Scientist: The surface this minibinder covers on bile acid 7-alpha dehydratase, from Mycobacteriales, spans short helices, loops and the neighbouring strands.

The target sequence is MILMRADQAPGGTGRAKTGCMERPTPETLVDIHEITELKYRYARTLDNKLWDAFADTLTEDVEATYGTAVHGAPLEFTSRAGVVEYMRSSLTTDITSVHTMTHPEIHVSGDTATGSWAMSDVVIVPAHSVLITGTSYYTDRYRRDADGTWRISHISYYRLYEAVQNTKDIGFNLIANRWSQ

The starting binder is GEVLTREELKKVYRELLERAKKMLGDKLFVNYASFAPGFLPNYGFSKEERKEIFEEVLKEFLAE

Co-folded model of the target and the binder:
């Protein structure tokens, strides 16, 4: 919930109006910054295959929905262990991904928060000459865990588009890949 | 995570191949099918088992 300065109540008893953008406080500005870095860390650790650090961005009971149009129904996960196993098994050694997170809108209420993010991705599968690109909008929820750390407790998104190309057909010459031997 | 029987997994792979062929066309479909099962959960099977099952389904799919 976003709070407004109370300025309209008789006797000085006002409250924040629903539907108005509330100013962040110094405390919630710190929370917003920490959540922003949390989502960046999620993307960086995923792309760099740093699975322990990636896991630490998620609550143990995280709810997540992933998938592409080819999957049909969305893939749903209800635990950190499930999400991490899925990502580790999907992003095998030579696959390169980049997830770029932008346009955050984050709203903090005590020890919980919500966030909206634009995301653009590139996934390169060199062994099969595949390039996948797309954009999505994430709807996240966050929770401050008992240790005082903000973590992602809910992930869902929809894609604006997703496209697949054969890298040989478009002159895409991959001259460096961190994950190639 | 979700655990499937072998027959349920074959159905998942057949449906994935049907959608991929429809969306990507014959040229790109071949490239995509070579790795597409790797973007699904393991469903209680080892990597080697999933590869074997998918190759069986792909062979059947291409025969028709």
């Amino acid at each position: 919930m976003i709070l407004m300065r109370a300025d309209q109540a008789p006797g000085g008893t006002g409250r924040a109006k629903t539907g108005c953008m509330e100013r962040p406080t110094p405390e919630t500005l710190v929370d917003i910054h920490e959540i922003t870095e949390l989502k960046y860390r999620y993307a960086r650790t995923l792309d760099n295959k740093l699975w322990d650090a990636f896991a630490d961005t998620l609550t143990e009971d995280v709810e997540a929905t992933y998938g592409t149009a080819v999957h049909g129904a969305p893939l749903e996960f209800t635990s950190r262990a499930g999400v991490v196993e899925y990502m580790r098994s999907s992003l095998t050694t030579d696959i390169t991904s980049v997830h770029t997170m932008t346009h955050p809108e984050i709203h903090v209420s005590g020890d919980t928060a919500t966030g909206s993010w634009a995301m653009s991705d590139v996934v390169i599968v060199p062994a099969h000459s595949v390039l996948i690109t797309g954009t999505s909008y994430y709807t996240d929820r966050y929770r401050r865990d008992a240790d005082g750390t903000w973590r992602i407790s809910h992930i869902s998104y929809y894609r604006l588009y997703e496209a697949v190309q054969n890298t040989k057909d478009i002159g895409f010459n991959l001259i460096a890949n961190r994950w190639s031997q | 995570g979700e655990v499937l029987t072998r027959e349920e997994l074959k159905k998942v792979y057949r449906e994935l191949l049907e959608r991929a062929k429809k969306m990507l066309g014959d040229k790109l479909f071949v490239n995509y099918a070579s790795f597409a099962p790797g973007f699904l959960p393991n469903y209680g099977f080892s990597k080697e088992e999933r590869k074997e099952i998918f190759e069986e389904v792909l062979k059947e799919f291409l025969a028709e």

How do they meet?

Colleague: All structures and outcomes here come from computation, with nothing measured by experiment. The binder's first helix lies along target A69 to G72. Its second helix reaches target V125, H128 and I132, then ends near Y86 and S90. Each step is compared with the reference, the best design so far.

Scientist: Are R to K at position 6 and M to K at position 23 likely to hurt the interaction?

Colleague: Yes, they likely hurt it badly, and no reliable bound structure emerges. In the reference, binder R6 has no lasting target contact, while M23, in the first helix, rests against target A69 and V70. A charge beside those nonpolar residues is the likelier problem, though the mutations come together.

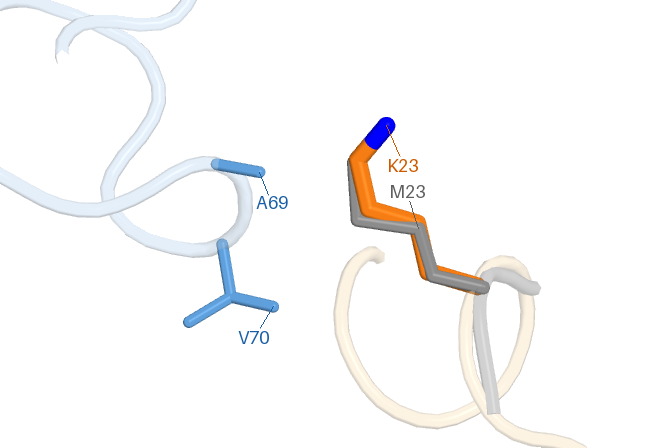
M to K at binder position 23 beside target A69 and V70, with the old side chain gray, the new one orange and target residues blue. Throughout, dashed lines are the polar contacts of just the one model drawn; the text counts only contacts that most of the models share.

Scientist: Say whether N to G at position 42 raises binding.

Colleague: It doesn't; predicted binding is about flat. Binder N42, in the loop after the second helix, only brushes target E85, and glycine makes no persistent contact. There seems to be little to lose here, and the reference stays.

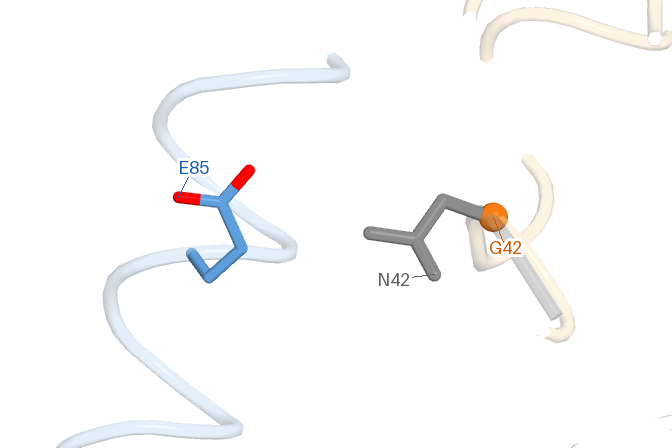
N to G at binder position 42, with target E85.

Scientist: True or false: with P to A at position 37 and F to M at position 39, the binder no longer binds as well as the reference.

Colleague: False; it is predicted to bind better, and both mutations carry forward. Both sit in the second helix, where position 37 makes no regular target contact either way. Binder F39 lies against target S90 and I95, with backbone hydrogen bonds to H71 and Y86. M39 keeps the Y86 bond and lies against S90 and L91.

Nearby, binder Y32 gains target I132 and a hydrogen bond to E162, F35 trades target H128 and V130 for I95, and G38 loses its bond to target S90. Flexible methionine may fit better, or replacing proline may relax the helix; neither can take the credit alone.

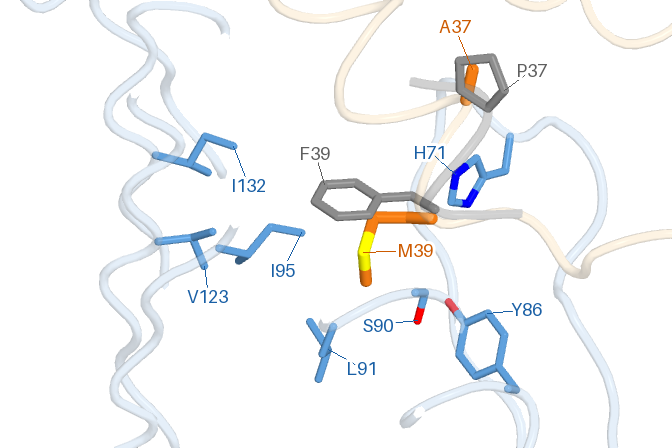
F to M at binder position 39 and P to A at position 37, with target residues including Y86, S90, L91 and I95.

Scientist: Would S to T at position 34 and M to H at position 39 weaken the interaction?

Colleague: Yes, the predicted loss is large. Binder T34 touches target H128 just as serine does. H39 keeps the Y86 bond and adds one to the backbone of target S90, but loses L91. A polar ring may suit that spot poorly, or branched threonine may strain the helix.

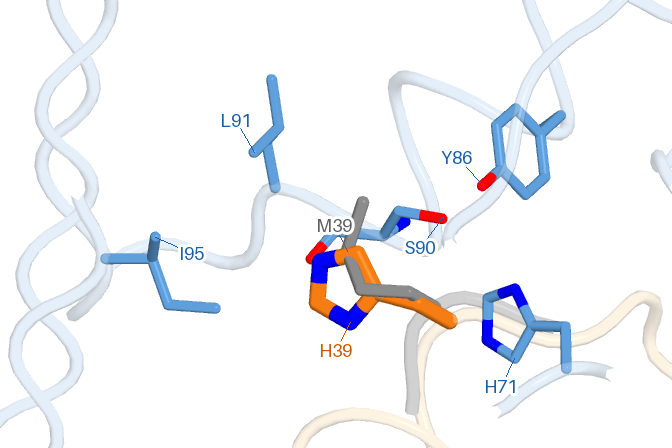
M to H at binder position 39, with target H71, Y86, S90, L91 and I95.

Scientist: Say whether F to Y at position 35 strengthens binding.

Colleague: It does in the prediction, and this becomes the reference. The ring, on the second helix, stays against the nonpolar target residues V123, V125 and I132 but leaves I95. Further along, binder N42 gains a hydrogen bond to target E85, and binder K47 settles against target T92 and bonds to it. The new hydroxyl has no evident partner, so the benefit may come from a small shift in seating.

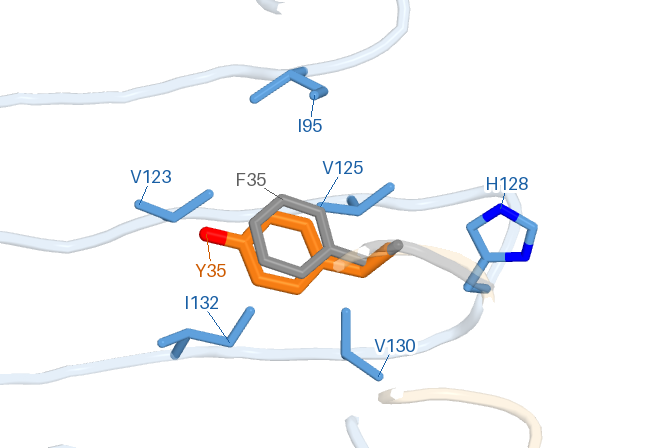
F to Y at binder position 35, with target residues including I95, V123, V125 and I132.

Scientist: True or false: L to R at position 28 leaves the binder weaker than the reference.

Colleague: True, predicted binding falls sharply. Binder L28, in the loop between the first two helices, covers target V164, Q165 and N166. Arginine gives that up for a salt bridge to target D169, and contacts at binder P41, N42 and K47 also slip. An exposed charge pair probably cannot replace leucine's close fit.

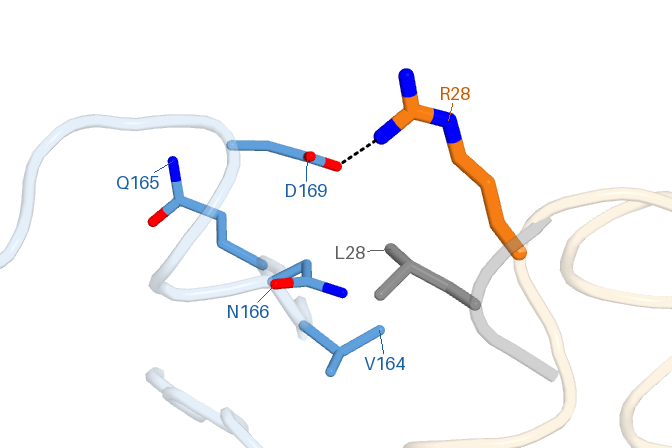
L to R at binder position 28, with target V164, Q165, N166 and D169.

Scientist: Are K to A at position 27 and L to I at position 40 likely to do harm?

Colleague: Yes, binding is expected to weaken. Both are loop positions. Alanine loses binder K27's faint contact with target D169. Binder L40 sits against target H71, whereas isoleucine only grazes H71, L75, Y86 and S90. Binder G38 and M39 gain backbone bonds, but K47 loses its polar links to target T92 and D94, and R50 its bond to target S89. Isoleucine's earlier branching may reposition the loop, though its effect isn't isolated.

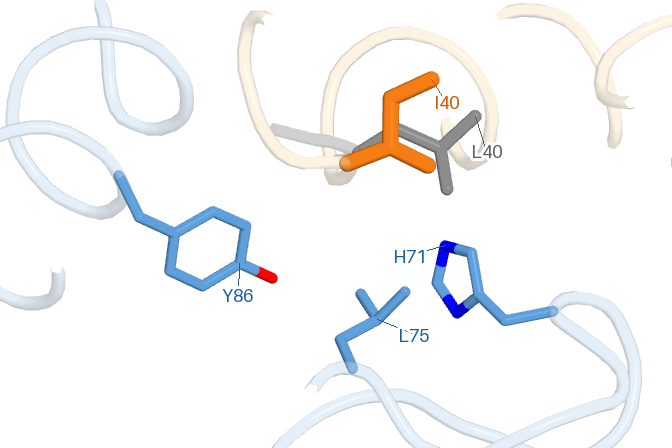
L to I at binder position 40, with target H71, L75 and Y86.

Scientist: Does L to Y at position 16 raise binding?

Colleague: It doesn't; it lowers predicted binding greatly. In the reference, binder L16 in the first helix only skims target V70 and H71. Tyrosine presses against both, and binder Y32 gains a bond to target T68, but binder N42 and K47 lose their hold on target E85 and T92. The extra bulk may tilt the binder away at the other end.

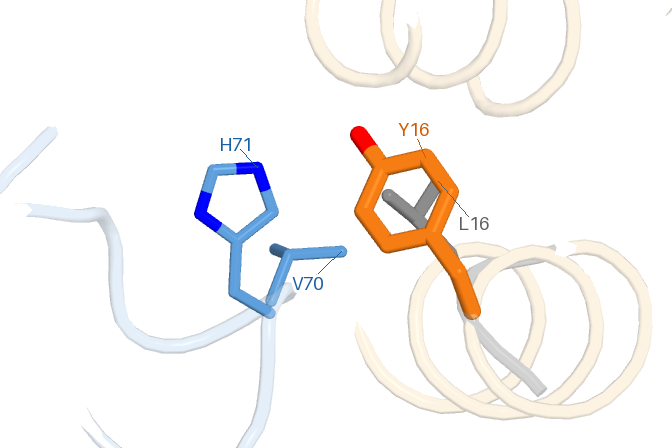
L to Y at binder position 16, with target V70 and H71.

Scientist: True or false: after R to T at position 19, the binder falls short of the reference.

Colleague: True, and by a wide predicted margin. Binder R19 reaches from the first helix to hydrogen-bond with the backbone of target V70 and H71, while lying along V70 and G72. Threonine hardly reaches V70, and contacts at binder M23, P41 and N42 go too. It appears too short for the job.

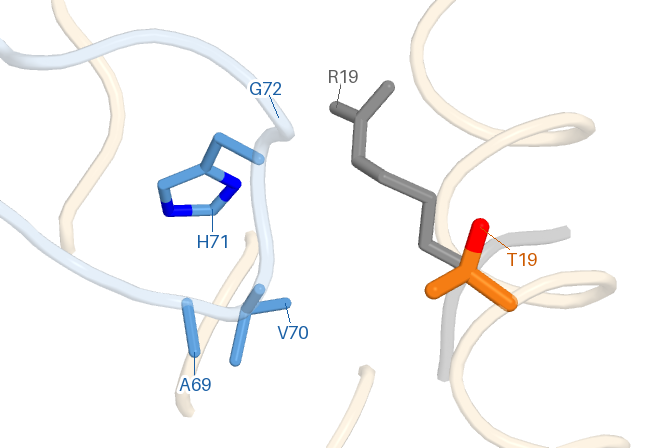
R to T at binder position 19, with target A69, V70, H71 and G72.

Scientist: Is R to K at position 19 likely to hurt?

Colleague: Yes, it likely hurts a great deal. Lysine keeps the charge and still touches target V70, but loses the backbone bonds and G72. This suggests that charge alone is insufficient: arginine's broad guanidinium group can donate to neighbouring backbone carbonyls at once.

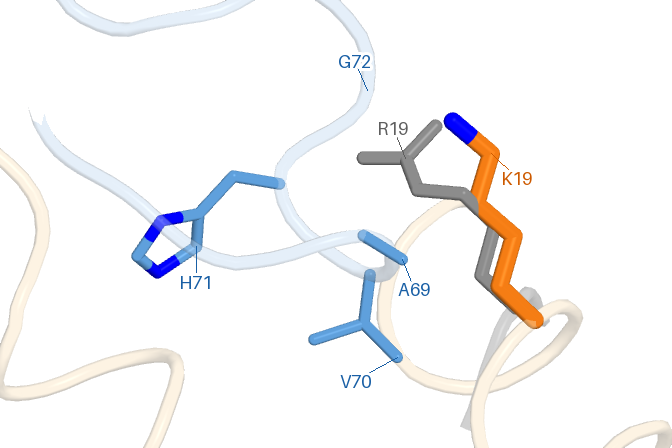
R to K at binder position 19, with target A69, V70, H71 and G72.

Scientist: Say whether A to D at position 36 improves binding.

Colleague: It doesn't; computed binding drops steeply. Binder A36, in the second helix, bonds to target H71 through its backbone. Aspartate bonds to H71 too and pushes against it and V70, while binder K47 loosens on target T92 and R50 loses target S89. Confining a charge beside valine probably costs more than the contacts return.

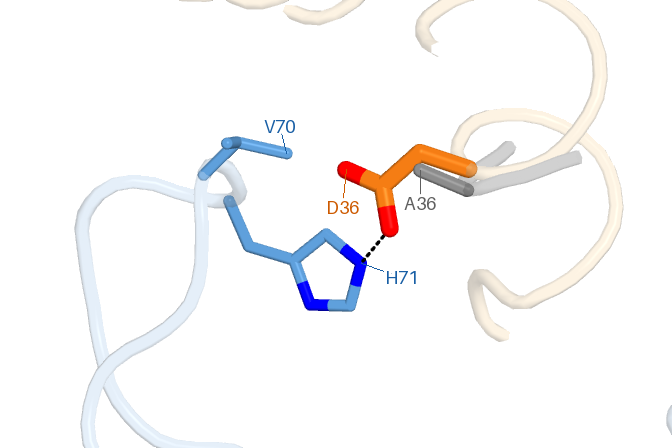
A to D at binder position 36, with target V70 and H71.

Scientist: True or false: combining L to Y at position 16 with S to D at position 34 binds less well than the reference.

Colleague: True, much less well in the model. Binder D34 stays against target H128 and adds a hydrogen bond to it. Y16 again presses on target V70 and H71, and contacts at binder R19, N42 and K47 are lost. Tyrosine alone already gives a large drop, so this says little about aspartate except that it provides no rescue.

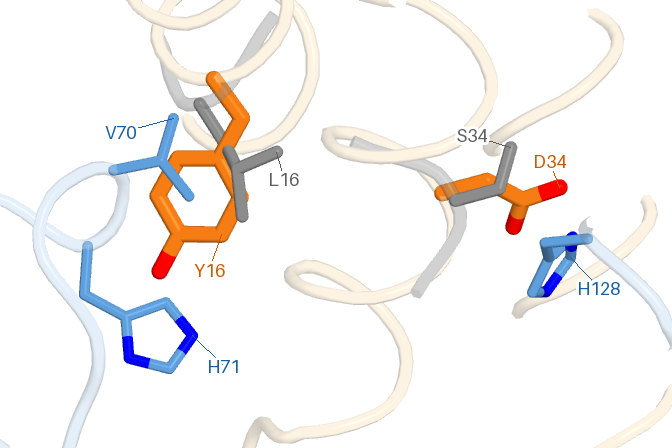
L to Y at binder position 16 and S to D at position 34, with target V70, H71 and H128.

Scientist: Would R to Q at position 19 and P to S at position 41 hurt the interaction?

Colleague: Yes, probably severely. Binder Q19 loses arginine's backbone bonds and merely brushes target A69, V70 and H71. In the loop, binder P41 nestles against target L75 and Y86, while serine has no lasting contact. The result fits the other changes at position 19, but losing proline's rigid, nonpolar ring may contribute.

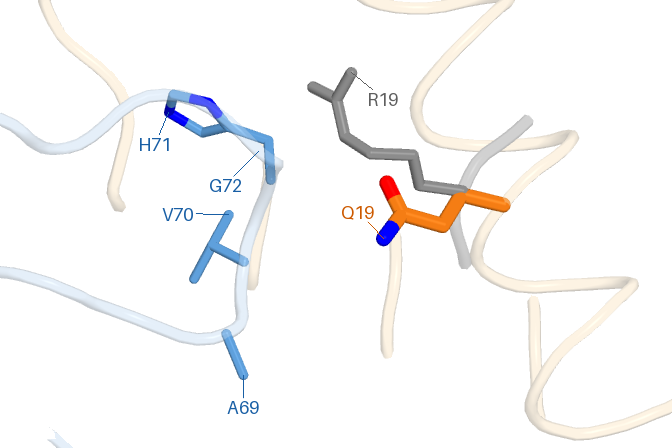
R to Q at binder position 19, with target A69, V70, H71 and G72.

Scientist: Say whether M to S at position 23 raises binding.

Colleague: It doesn't; predicted binding is far lower. Serine leaves target A69 and scarcely meets V70, both of which methionine covers. Binder R19 also loses its bond to target H71, and R50 its bond to target S89. Together with the lysine result, this suggests a need for a long, nonpolar side chain.

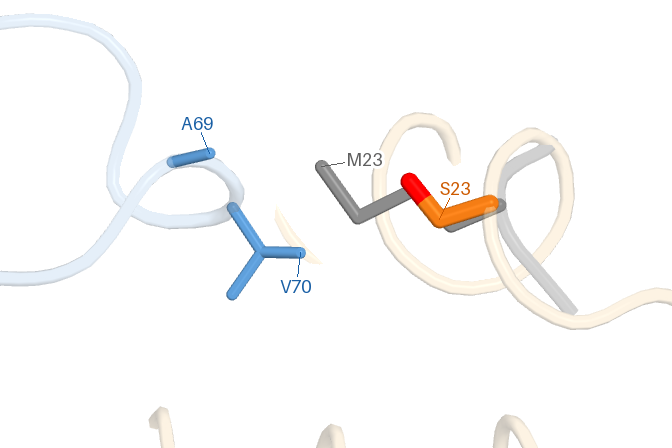
M to S at binder position 23, with target A69 and V70.

Scientist: True or false: with K to L at position 47, the binder no longer matches the reference.

Colleague: False; it is expected to bind about as well, and the reference is kept. Binder K47, in the third helix, hydrogen-bonds to target T92 and forms a salt bridge with D94. Leucine loses those links but still rests on T92, and binder K51 takes over the bridge, which may compensate.

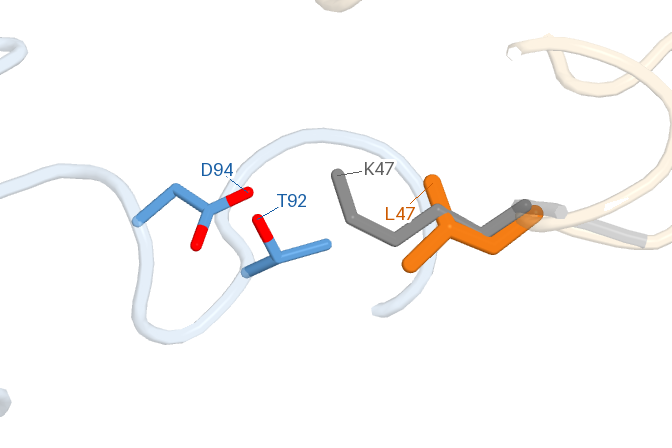
K to L at binder position 47, with target T92 and D94.

Scientist: Is M to E at position 39 likely to weaken the interaction?

Colleague: Yes, a large loss is predicted. Glutamate keeps the backbone bond to target Y86 but leaves S90 and L91 for H71. Binder Y35 regains target I95, while contacts at binder L24, P41 and K47 disappear. Phenylalanine and methionine both fit here, whereas the designs with histidine or glutamate fare poorly, so the site seems to prefer a nonpolar group.

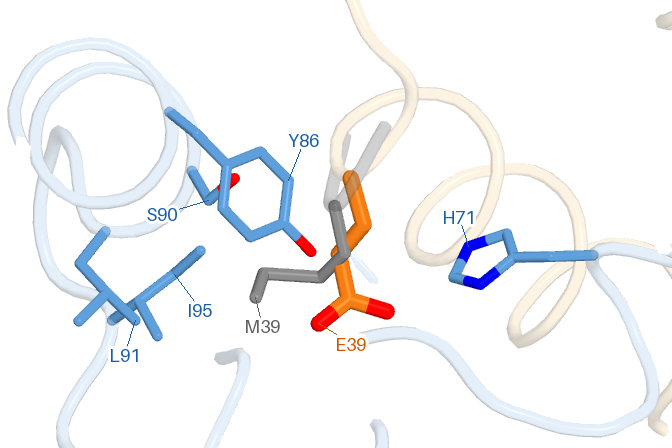
M to E at binder position 39, with target H71, Y86, S90, L91 and I95.

Scientist: Which design is best overall?

Colleague: The one carrying F to Y at position 35, P to A at position 37 and F to M at position 39. It is predicted to bind far better than the start, with a confidently modelled interface.

Its sequence is GEVLTREELKKVYRELLERAKKMLGDKLFVNYASYAAGMLPNYGFSKEERKEIFEEVLKEFLAE

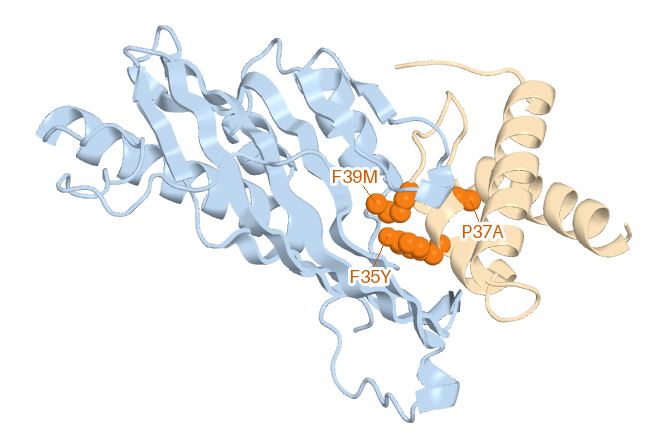
The whole final complex, with the target pale blue, the binder pale orange and the side chains that differ from the start as orange spheres.

Scientist: What does this target want from a binder?

Colleague: The predictions favor arginine at binder position 19 to bond with the backbone of target V70 and H71, methionine at 23 over target A69 and V70, and leucine at 28 against target V164 to N166. They favor tyrosine at 35 on target V123, V125 and I132, and methionine at 39 beside target S90 and L91, introduced together with alanine at 37. Binder Y32, L40 and P41 complete the contact surface, though none is varied alone. Positions 42 and 47 look more tolerant.

The predictions disfavor a bulky ring at 16, shorter substitutes at 19, a small polar residue at 23, and the charges tried at 23, 28, 36 and 39, even when they bring a new hydrogen bond or salt bridge.